Researcher: The target is a DUF7710 domain-containing protein from Deinococcus.

Target sequence: MNEVWIFHAEQAQLASGVFSTREQAEAWIRRHGLTGLLTSYPLDEGLYDWAVTHSPFRPKRSEHTTPTFIGRFTSAYRPHEHYRDGRPV

Starting minibinder sequence: GRILSENELVEEFARVLSAIAADLRRAHERGESLEEALRLARERLARFRDLAEENGYEVRGLKNLTEDEIEDLLFVSGAWQDPAAYFDSITKRR

This is the structural model for those sequences.
Amino acid sequence: MNEVWIFHAEQAQLASGVFSTREQAEAWIRRHGLTGLLTSYPLDEGLYDWAVTHSPFRPKRSEHTTPTFIGRFTSAYRPHEHYRDGRPV
Amino acid sequence: GRILSENELVEEFARVLSAIAADLRRAHERGESLEEALRLARERLARFRDLAEENGYEVRGLKNLTEDEIEDLLFVSGAWQDPAAYFDSITKRR
């Protein structure tokens, strides 16, 4: 297992579900009619570190290497699905 | 036509960001220049601006963006982290 699927509800600050497979996450989202974003996260690797190695993102400015930027880093480059009322959007 | 709600516009904005990221990621994976993906990104953002304006919003951004500004939309300091908050920050209901 090299990734987990994490659900963030619309306007929520915190994740509310973590799943080992996309299929399990999707079934849960569908069952409860949830609205939000399901994103694949690399297991045991920070998103920033993943992005520098495996995505077009490259640090270009000093702010890009600060603890604040790294600790807050999220990316649309990870596999993801948007849901509305339990269905993909 | 039908008037889109703010939520529907925010959903469309998030889909636009997803599409921009997909194009850039594909170019990167293929070892290609990002230039065409960036051109398409600007077109997608222009269409979104038009859609939002057709639905009663003045949009104060998303035009003539540099490569860095487009990439910033896809990361922590941009729209991807919270598309609804970002949409609200660059729009005003007319």

Modeller: All the structures and outcomes discussed here are computed predictions, not experimental measurements.

Researcher: Does the Asp72Asn mutation in the binder enhance binding to the target?

Modeller: No, predicted binding is about the same. Asp72, on the binder's third helix, forms a salt bridge with target Arg61, whereas the uncharged asparagine finds no lasting partner. That bridge seems dispensable, perhaps because binder Asp68 also pairs with Arg61. The starting design remains the running best.

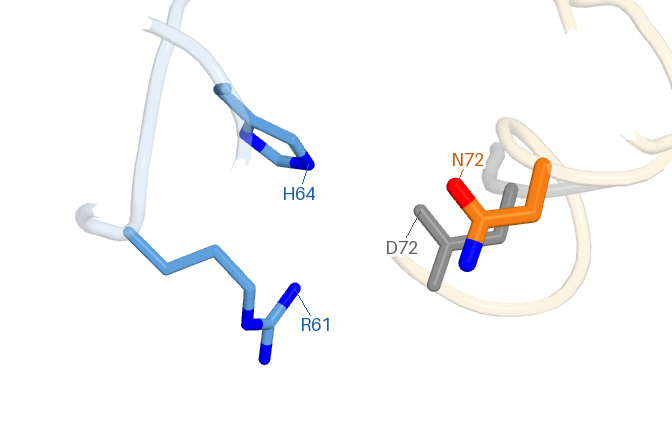
Asp72Asn near target Arg61 and His64, with the old side chain in gray, the new one in orange and target residues in blue. Each close-up shows one of several predicted models, with close polar atoms joined by dashes; some don't hold up in repeat predictions, and the text doesn't count them.

Researcher: Say we put Arg25Thr into the binder. Gain, loss, or no real change?

Modeller: No real change is predicted. Arg25, on the first helix, lies against target Tyr77 and hydrogen-bonds to its backbone. The shorter threonine only grazes target Pro56 and Tyr77, so the arginine's reach appears to add little. The mutation is not kept.

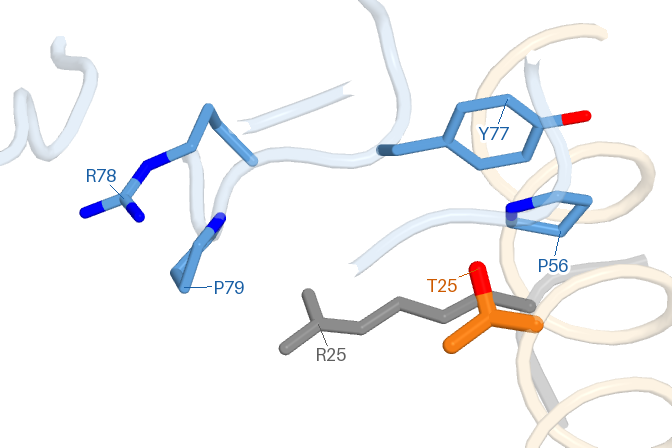
Arg25Thr with target Pro56, Tyr77, Arg78 and Pro79.

Researcher: Does Arg25Lys make the binder stick better?

Modeller: No, modelled binding stays roughly where it was. Lysine, also long and positive, reproduces both the packing on target Tyr77 and the hydrogen bond to its backbone. The binder keeps Arg25.

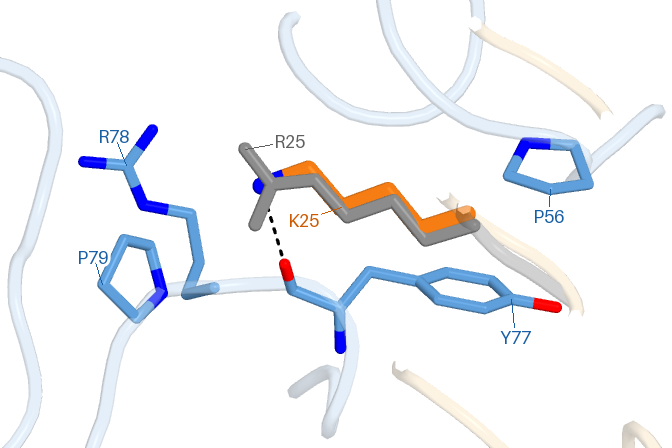
Arg25Lys beside target Pro56 and the stretch from Tyr77 to Pro79.

Researcher: Relative to the running best, is the Trp80Tyr mutant a tighter or a looser binder?

Modeller: Tighter, by prediction. In this binder loop, tryptophan rests against target Leu37, Ser75, Ala76, His80 and His82. Tyrosine keeps that packing and gives up a hydrogen bond to the Ser75 backbone, but its hydroxyl bonds to target Thr39 and its backbone to target His82. That histidine also gains packing from binder Pro83 and loses its bond to binder Ser18. The smaller ring probably covers the same patch while matching its polar groups better. This mutant becomes the running best.

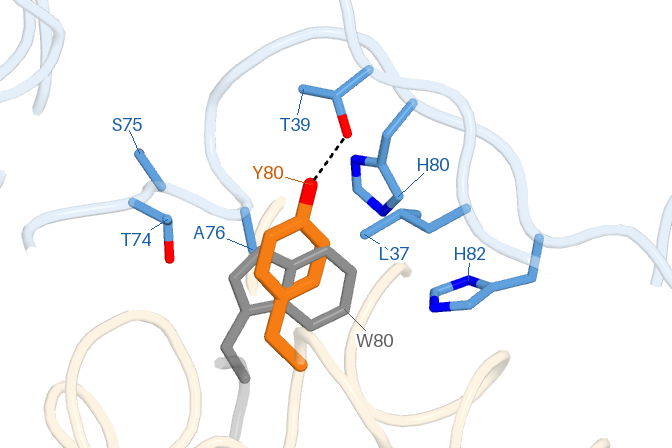
Trp80Tyr among target Leu37, Thr39, Ser75, Ala76, His80 and His82.

Researcher: Is Ser18His a gain or a loss for binding, in your view?

Modeller: A large predicted loss. Ser18, on the binder's first helix, hydrogen-bonds to target His80. Histidine presses against that residue without making the bond, and a new contact between binder Arg25 and target Trp50 does not compensate. The spot seems to suit a small hydroxyl much better than a ring, so serine stays.

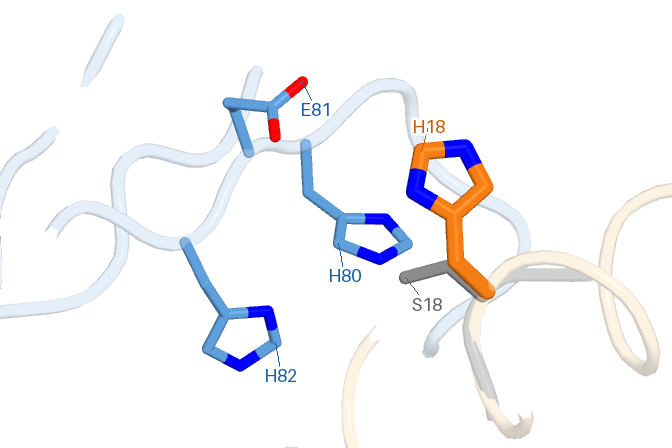
Ser18His with target His80, Glu81 and His82.

Researcher: If we swap in Leu24Ile, does the binder hold on any differently?

Modeller: Not really, the computed hold is much as before. Leu24, on the first helix, touches target Tyr77. Isoleucine does too and also reaches target Pro56, but binder Leu34 loses its own contact with that proline. It looks like an even hydrophobic trade, and leucine is retained.

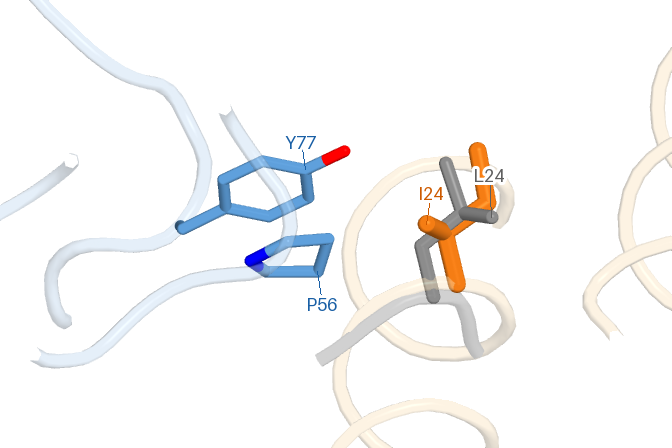
Leu24Ile next to target Pro56 and Tyr77.

Researcher: Does Phe75Leu enhance binding?

Modeller: No, predicted binding is essentially unaltered. Phe75, on the binder's third helix, sits against target Phe57, Phe73, Ser75 and Tyr77, and leucine keeps only the phenylalanines. Among other shifts, binder Glu71 meets target Phe57 and binder Val76 gains a backbone hydrogen bond with target Thr74, which may offset the lost packing. The running best is unchanged.

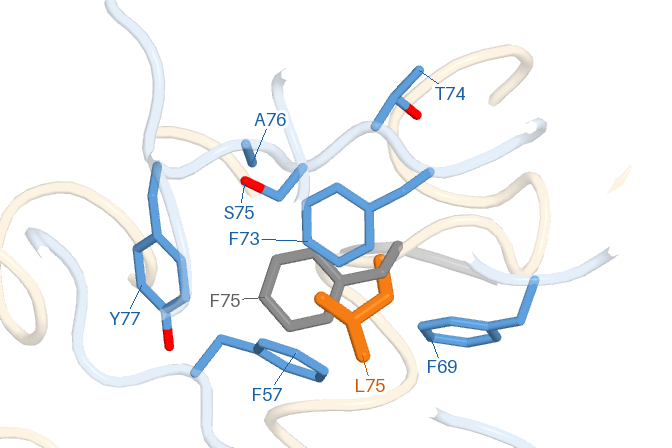
Phe75Leu among target Phe57, Phe69, Phe73, Ser75 and Tyr77.

Researcher: Say we put in Phe75His instead. Gain, loss, or no real change?

Modeller: A predicted gain. Histidine preserves the packing on target Phe57, Phe73, Ser75 and Tyr77, and adds hydrogen bonds to target Thr74 through both its side chain and its backbone. Meanwhile, binder Glu71 leaves its salt bridge with target Lys60 to lie against Tyr77 and hydrogen-bond to it. The likely advantage is a flat ring that fits among aromatic neighbours while also satisfying the target's backbone. Phe75His joins Trp80Tyr in the running best.

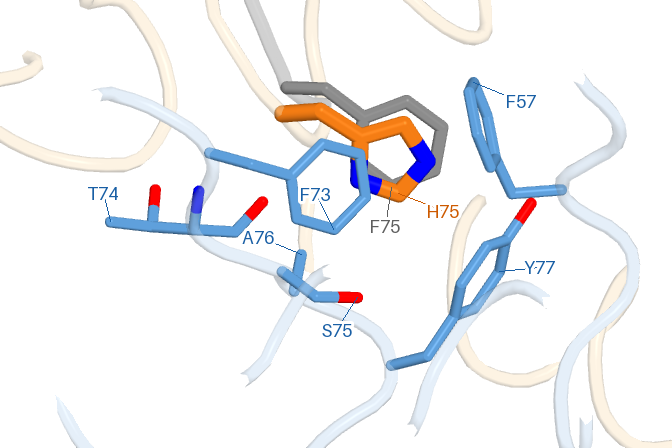
Phe75His with target Phe57 and the segment from Phe73 to Tyr77.

Researcher: Against that running best, is the Glu71Val mutant tighter or looser?

Modeller: Looser, as modelled. Valine at this third-helix position touches target Phe57 but gives up glutamate's packing and hydrogen bond with target Tyr77. Binder Gln81 picks up target Leu37, yet the helix suffers: binder Asp68 loses its bridge to target Lys60, binder Leu74 its backbone bond with target Ala76, and binder His75 its contact with Phe57. A short, branched side chain may seat this helix less well. Glu71 stays.

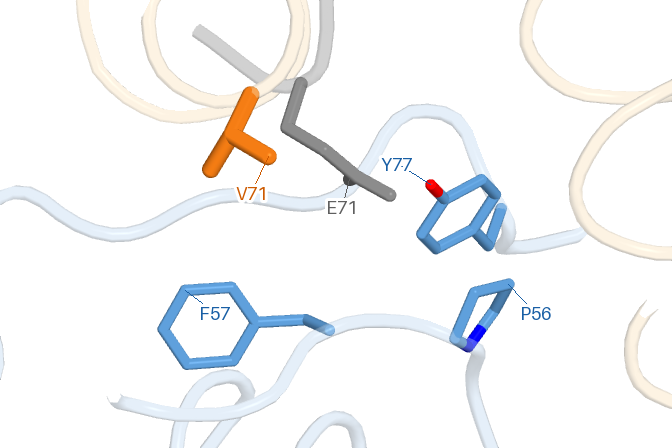
Glu71Val near target Pro56, Phe57 and Tyr77.

Researcher: Would you call Ala14His a gain or a loss?

Modeller: A loss, going by the predictions. Ala14, on the binder's first helix, rests on target His82. Histidine touches the same residue, but binder Tyr80 loses its backbone bond to it, and binder Asn7 comes away from target Arg84. The extra bulk plausibly disturbs a close fit, so alanine is kept.

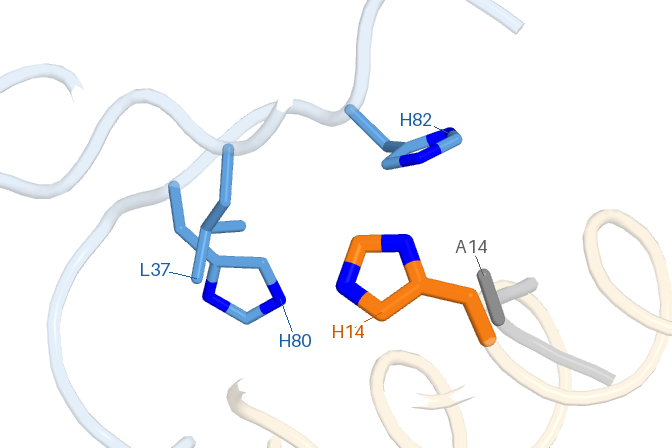
Ala14His with target Leu37, His80 and His82.

Researcher: If we swap in Glu67Asp, does the hold change?

Modeller: Not really, it is predicted to be similar. Glu67, on the binder's third helix, pairs with target Lys60, while the shorter aspartate makes no persistent contact. Binder Arg25 and Glu71 also lose some packing. The salt bridge apparently contributes little, and the mutation is not carried forward.

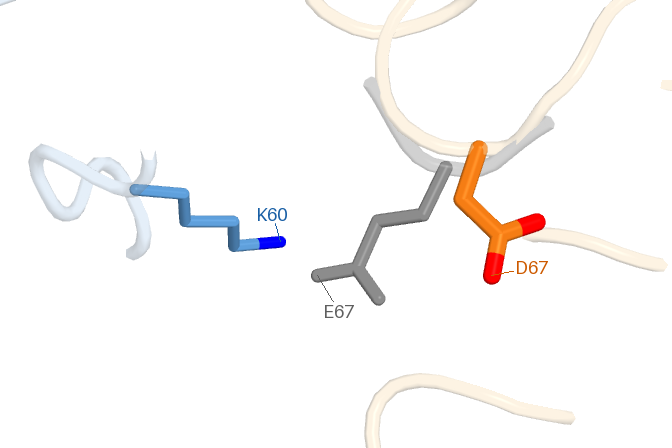
Glu67Asp and target Lys60.

Researcher: With Asn7Glu, does the binder grip the target any differently?

Modeller: No, the modelled grip is about the same. Asn7, on the first helix, leans on target Arg84. Glutamate keeps that contact and adds a salt bridge, but it also comes close to the negative target Asp85. Attraction and repulsion may cancel. Asn7 remains.

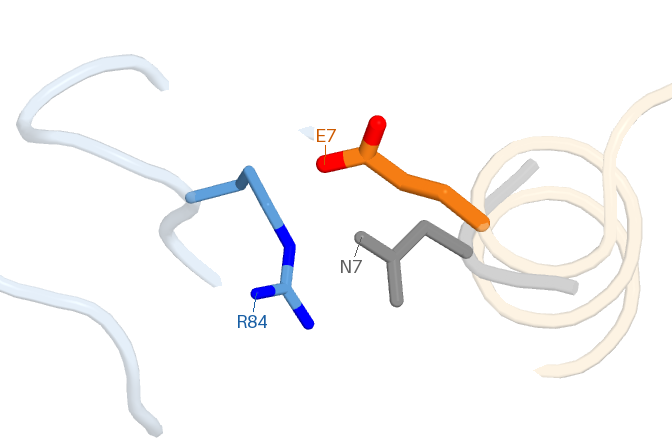
Asn7Glu beside target Arg84.

Researcher: Does Glu11Trp enhance binding?

Modeller: No, it reduces predicted binding. Glu11, on the binder's first helix, forms a salt bridge with target Arg84 and touches target Val89. Tryptophan lies against both but cannot pair with the charge. Binder Asn7 also loses its packing on Arg84, as does binder Gln81 on target Thr74. Hydrophobic bulk seems a poor substitute for an acid here, and the mutant is set aside.

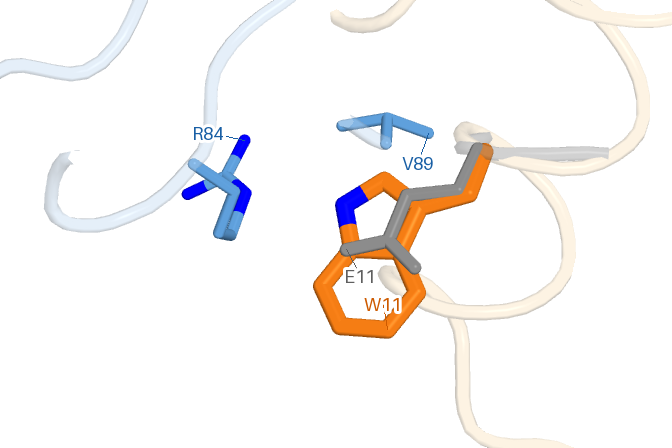
Glu11Trp with target Arg84 and Val89.

Researcher: Say we introduce Glu71Gln. Gain, loss, or no real change?

Modeller: No real change is expected. Glutamine keeps the hydrogen bond to target Tyr77, while its packing moves from that tyrosine to target Phe57. Taken with the valine mutant, this suggests that a long hydrogen-bonding side chain matters more here than charge. The running best keeps Glu71.

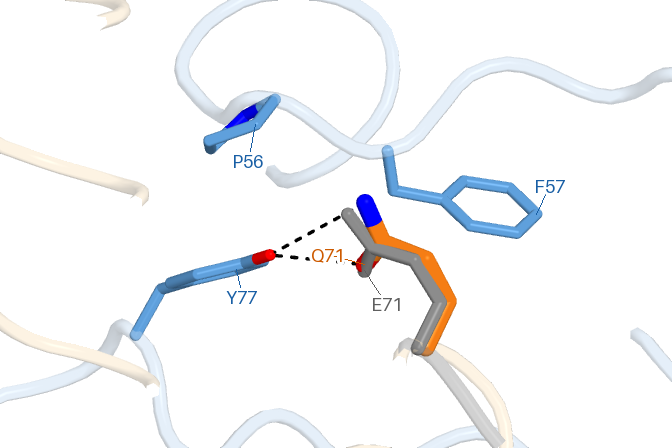
Glu71Gln alongside target Pro56, Phe57 and Tyr77.

Researcher: Does Arg15Ile make the binder stick better?

Modeller: No, it makes computed binding worse. At this first-helix position, arginine and isoleucine both touch target Val89. The only contact lost is between binder Asn7 and target Arg84, so the contacts offer little explanation. Arg15 stays.

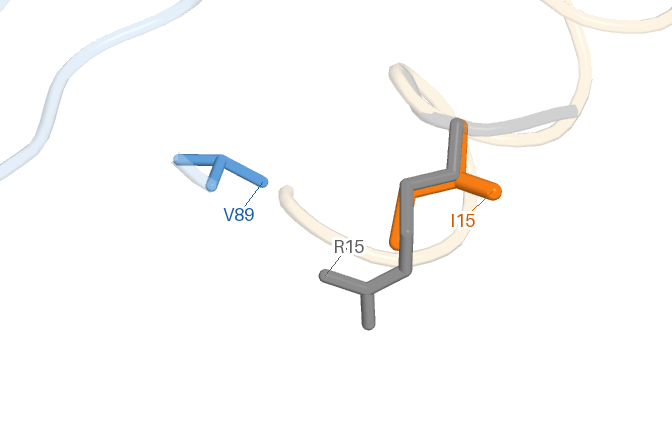
Arg15Ile next to target Val89.

Researcher: Relative to the running best, is the Glu11Asp mutant tighter or looser?

Modeller: Tighter, according to the predictions. Aspartate retains the salt bridge with target Arg84 and the contact with target Val89, and now also packs against the arginine. Binder Asn7 gains a hydrogen bond to Arg84 as well. The shorter acid may draw that arginine into a snugger arrangement with the first helix. Glu11Asp is added to the running best.

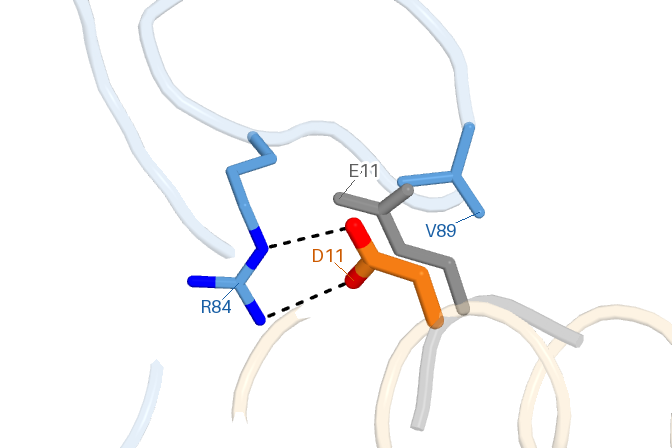
Glu11Asp beside target Arg84 and Val89.

Researcher: Is Ala14Arg a gain or a loss?

Modeller: A large loss in predicted binding. Arginine touches target His82, as alanine does, and makes a salt bridge with target Glu10, but it brings positive charge close to target Arg84. Binder Asn7 loses its bond to Arg84, binder Leu34 its contact with target Pro56, and binder His75 its backbone-to-backbone bond with target Thr74. Since histidine also does poorly here, size is the likely shared problem, perhaps worsened by repulsion. Ala14 is retained.

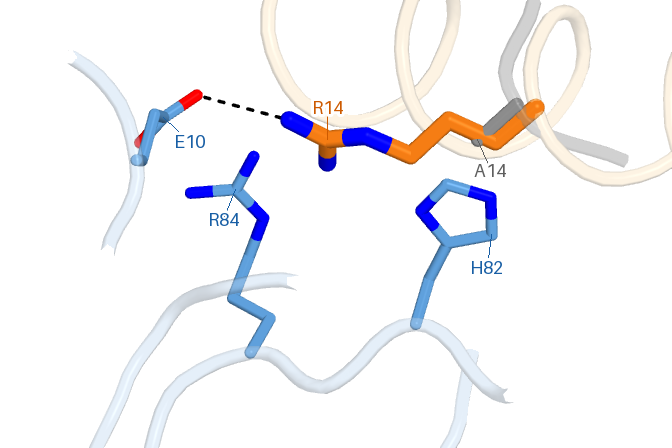
Ala14Arg among target Glu10, His82 and Arg84.

Researcher: If we swap in Arg15Val, does the binder hold on any differently?

Modeller: Not really, the expected hold is as before. Valine takes over arginine's contact with target Val89, so a positive charge seems unnecessary. The contacts do not settle why valine is tolerated when isoleucine is not, and the two mutants also differ at binder position 11. The mutation is not kept.

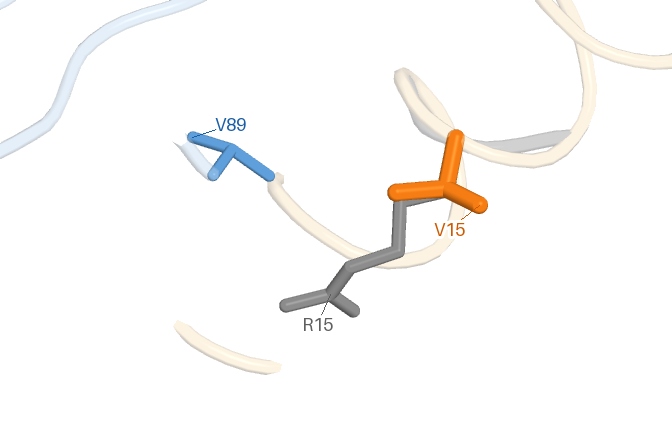
Arg15Val and target Val89.

Researcher: Does Glu67Arg enhance binding?

Modeller: No, predicted binding hardly moves. Reversing the charge replaces the salt bridge to target Lys60 with a close approach of like charges, though the arginine hydrogen-bonds to the backbone of target Pro56. As with aspartate here, the bridge appears expendable. The binder keeps Glu67.

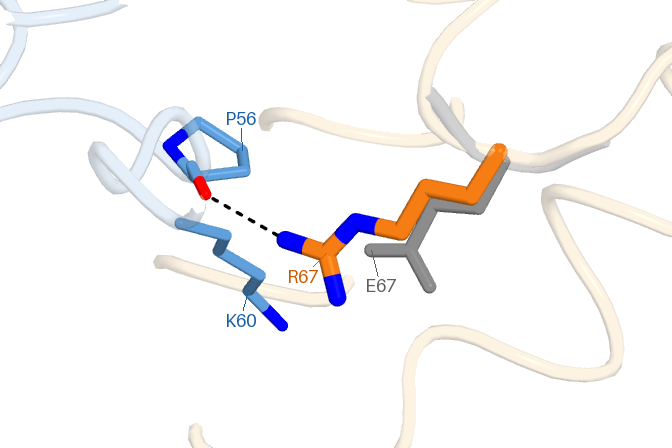
Glu67Arg with target Pro56 and Lys60.

Researcher: Which design is best overall?

Modeller: Glu11Asp+Phe75His+Trp80Tyr. It is predicted to bind far better than the starting design, and its interface is modelled with confidence.

Final sequence: GRILSENELVDEFARVLSAIAADLRRAHERGESLEEALRLARERLARFRDLAEENGYEVRGLKNLTEDEIEDLLHVSGAYQDPAAYFDSITKRR

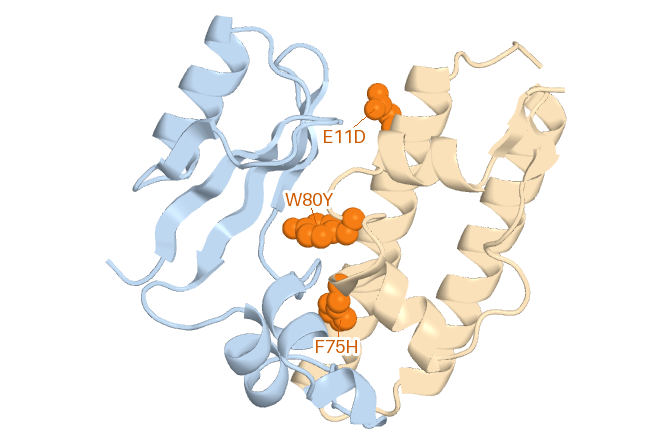
The whole final complex, with the target in pale blue, the binder in pale orange and the side chains of Glu11Asp+Phe75His+Trp80Tyr as orange spheres.

Researcher: What does this target want from a binder?

Modeller: The predictions favor rings that both pack and hydrogen-bond. Histidine at binder position 75 sits among target Phe57, Phe73 and Tyr77 while bonding to Thr74, and tyrosine at binder position 80 covers target Leu37, His80 and His82 while reaching Thr39. At binder position 71, they favor glutamate or glutamine, either of which can bond to target Tyr77.

Along the binder's first helix, they favor compact side chains: aspartate at 11 to pair with target Arg84, alanine at 14 against target His82, and serine at 18 to bond with target His80. Binder positions 7, 24, 25, 67 and 72 tolerate the substitutions considered, and individual salt bridges to target Lys60 or Arg61 seem to count for little.

The changes to avoid, on these predictions, are bulky residues at binder positions 11, 14 and 18, valine at 71, and isoleucine at 15. A new salt bridge is not expected to help on its own account when the same side chain also lands beside a like charge.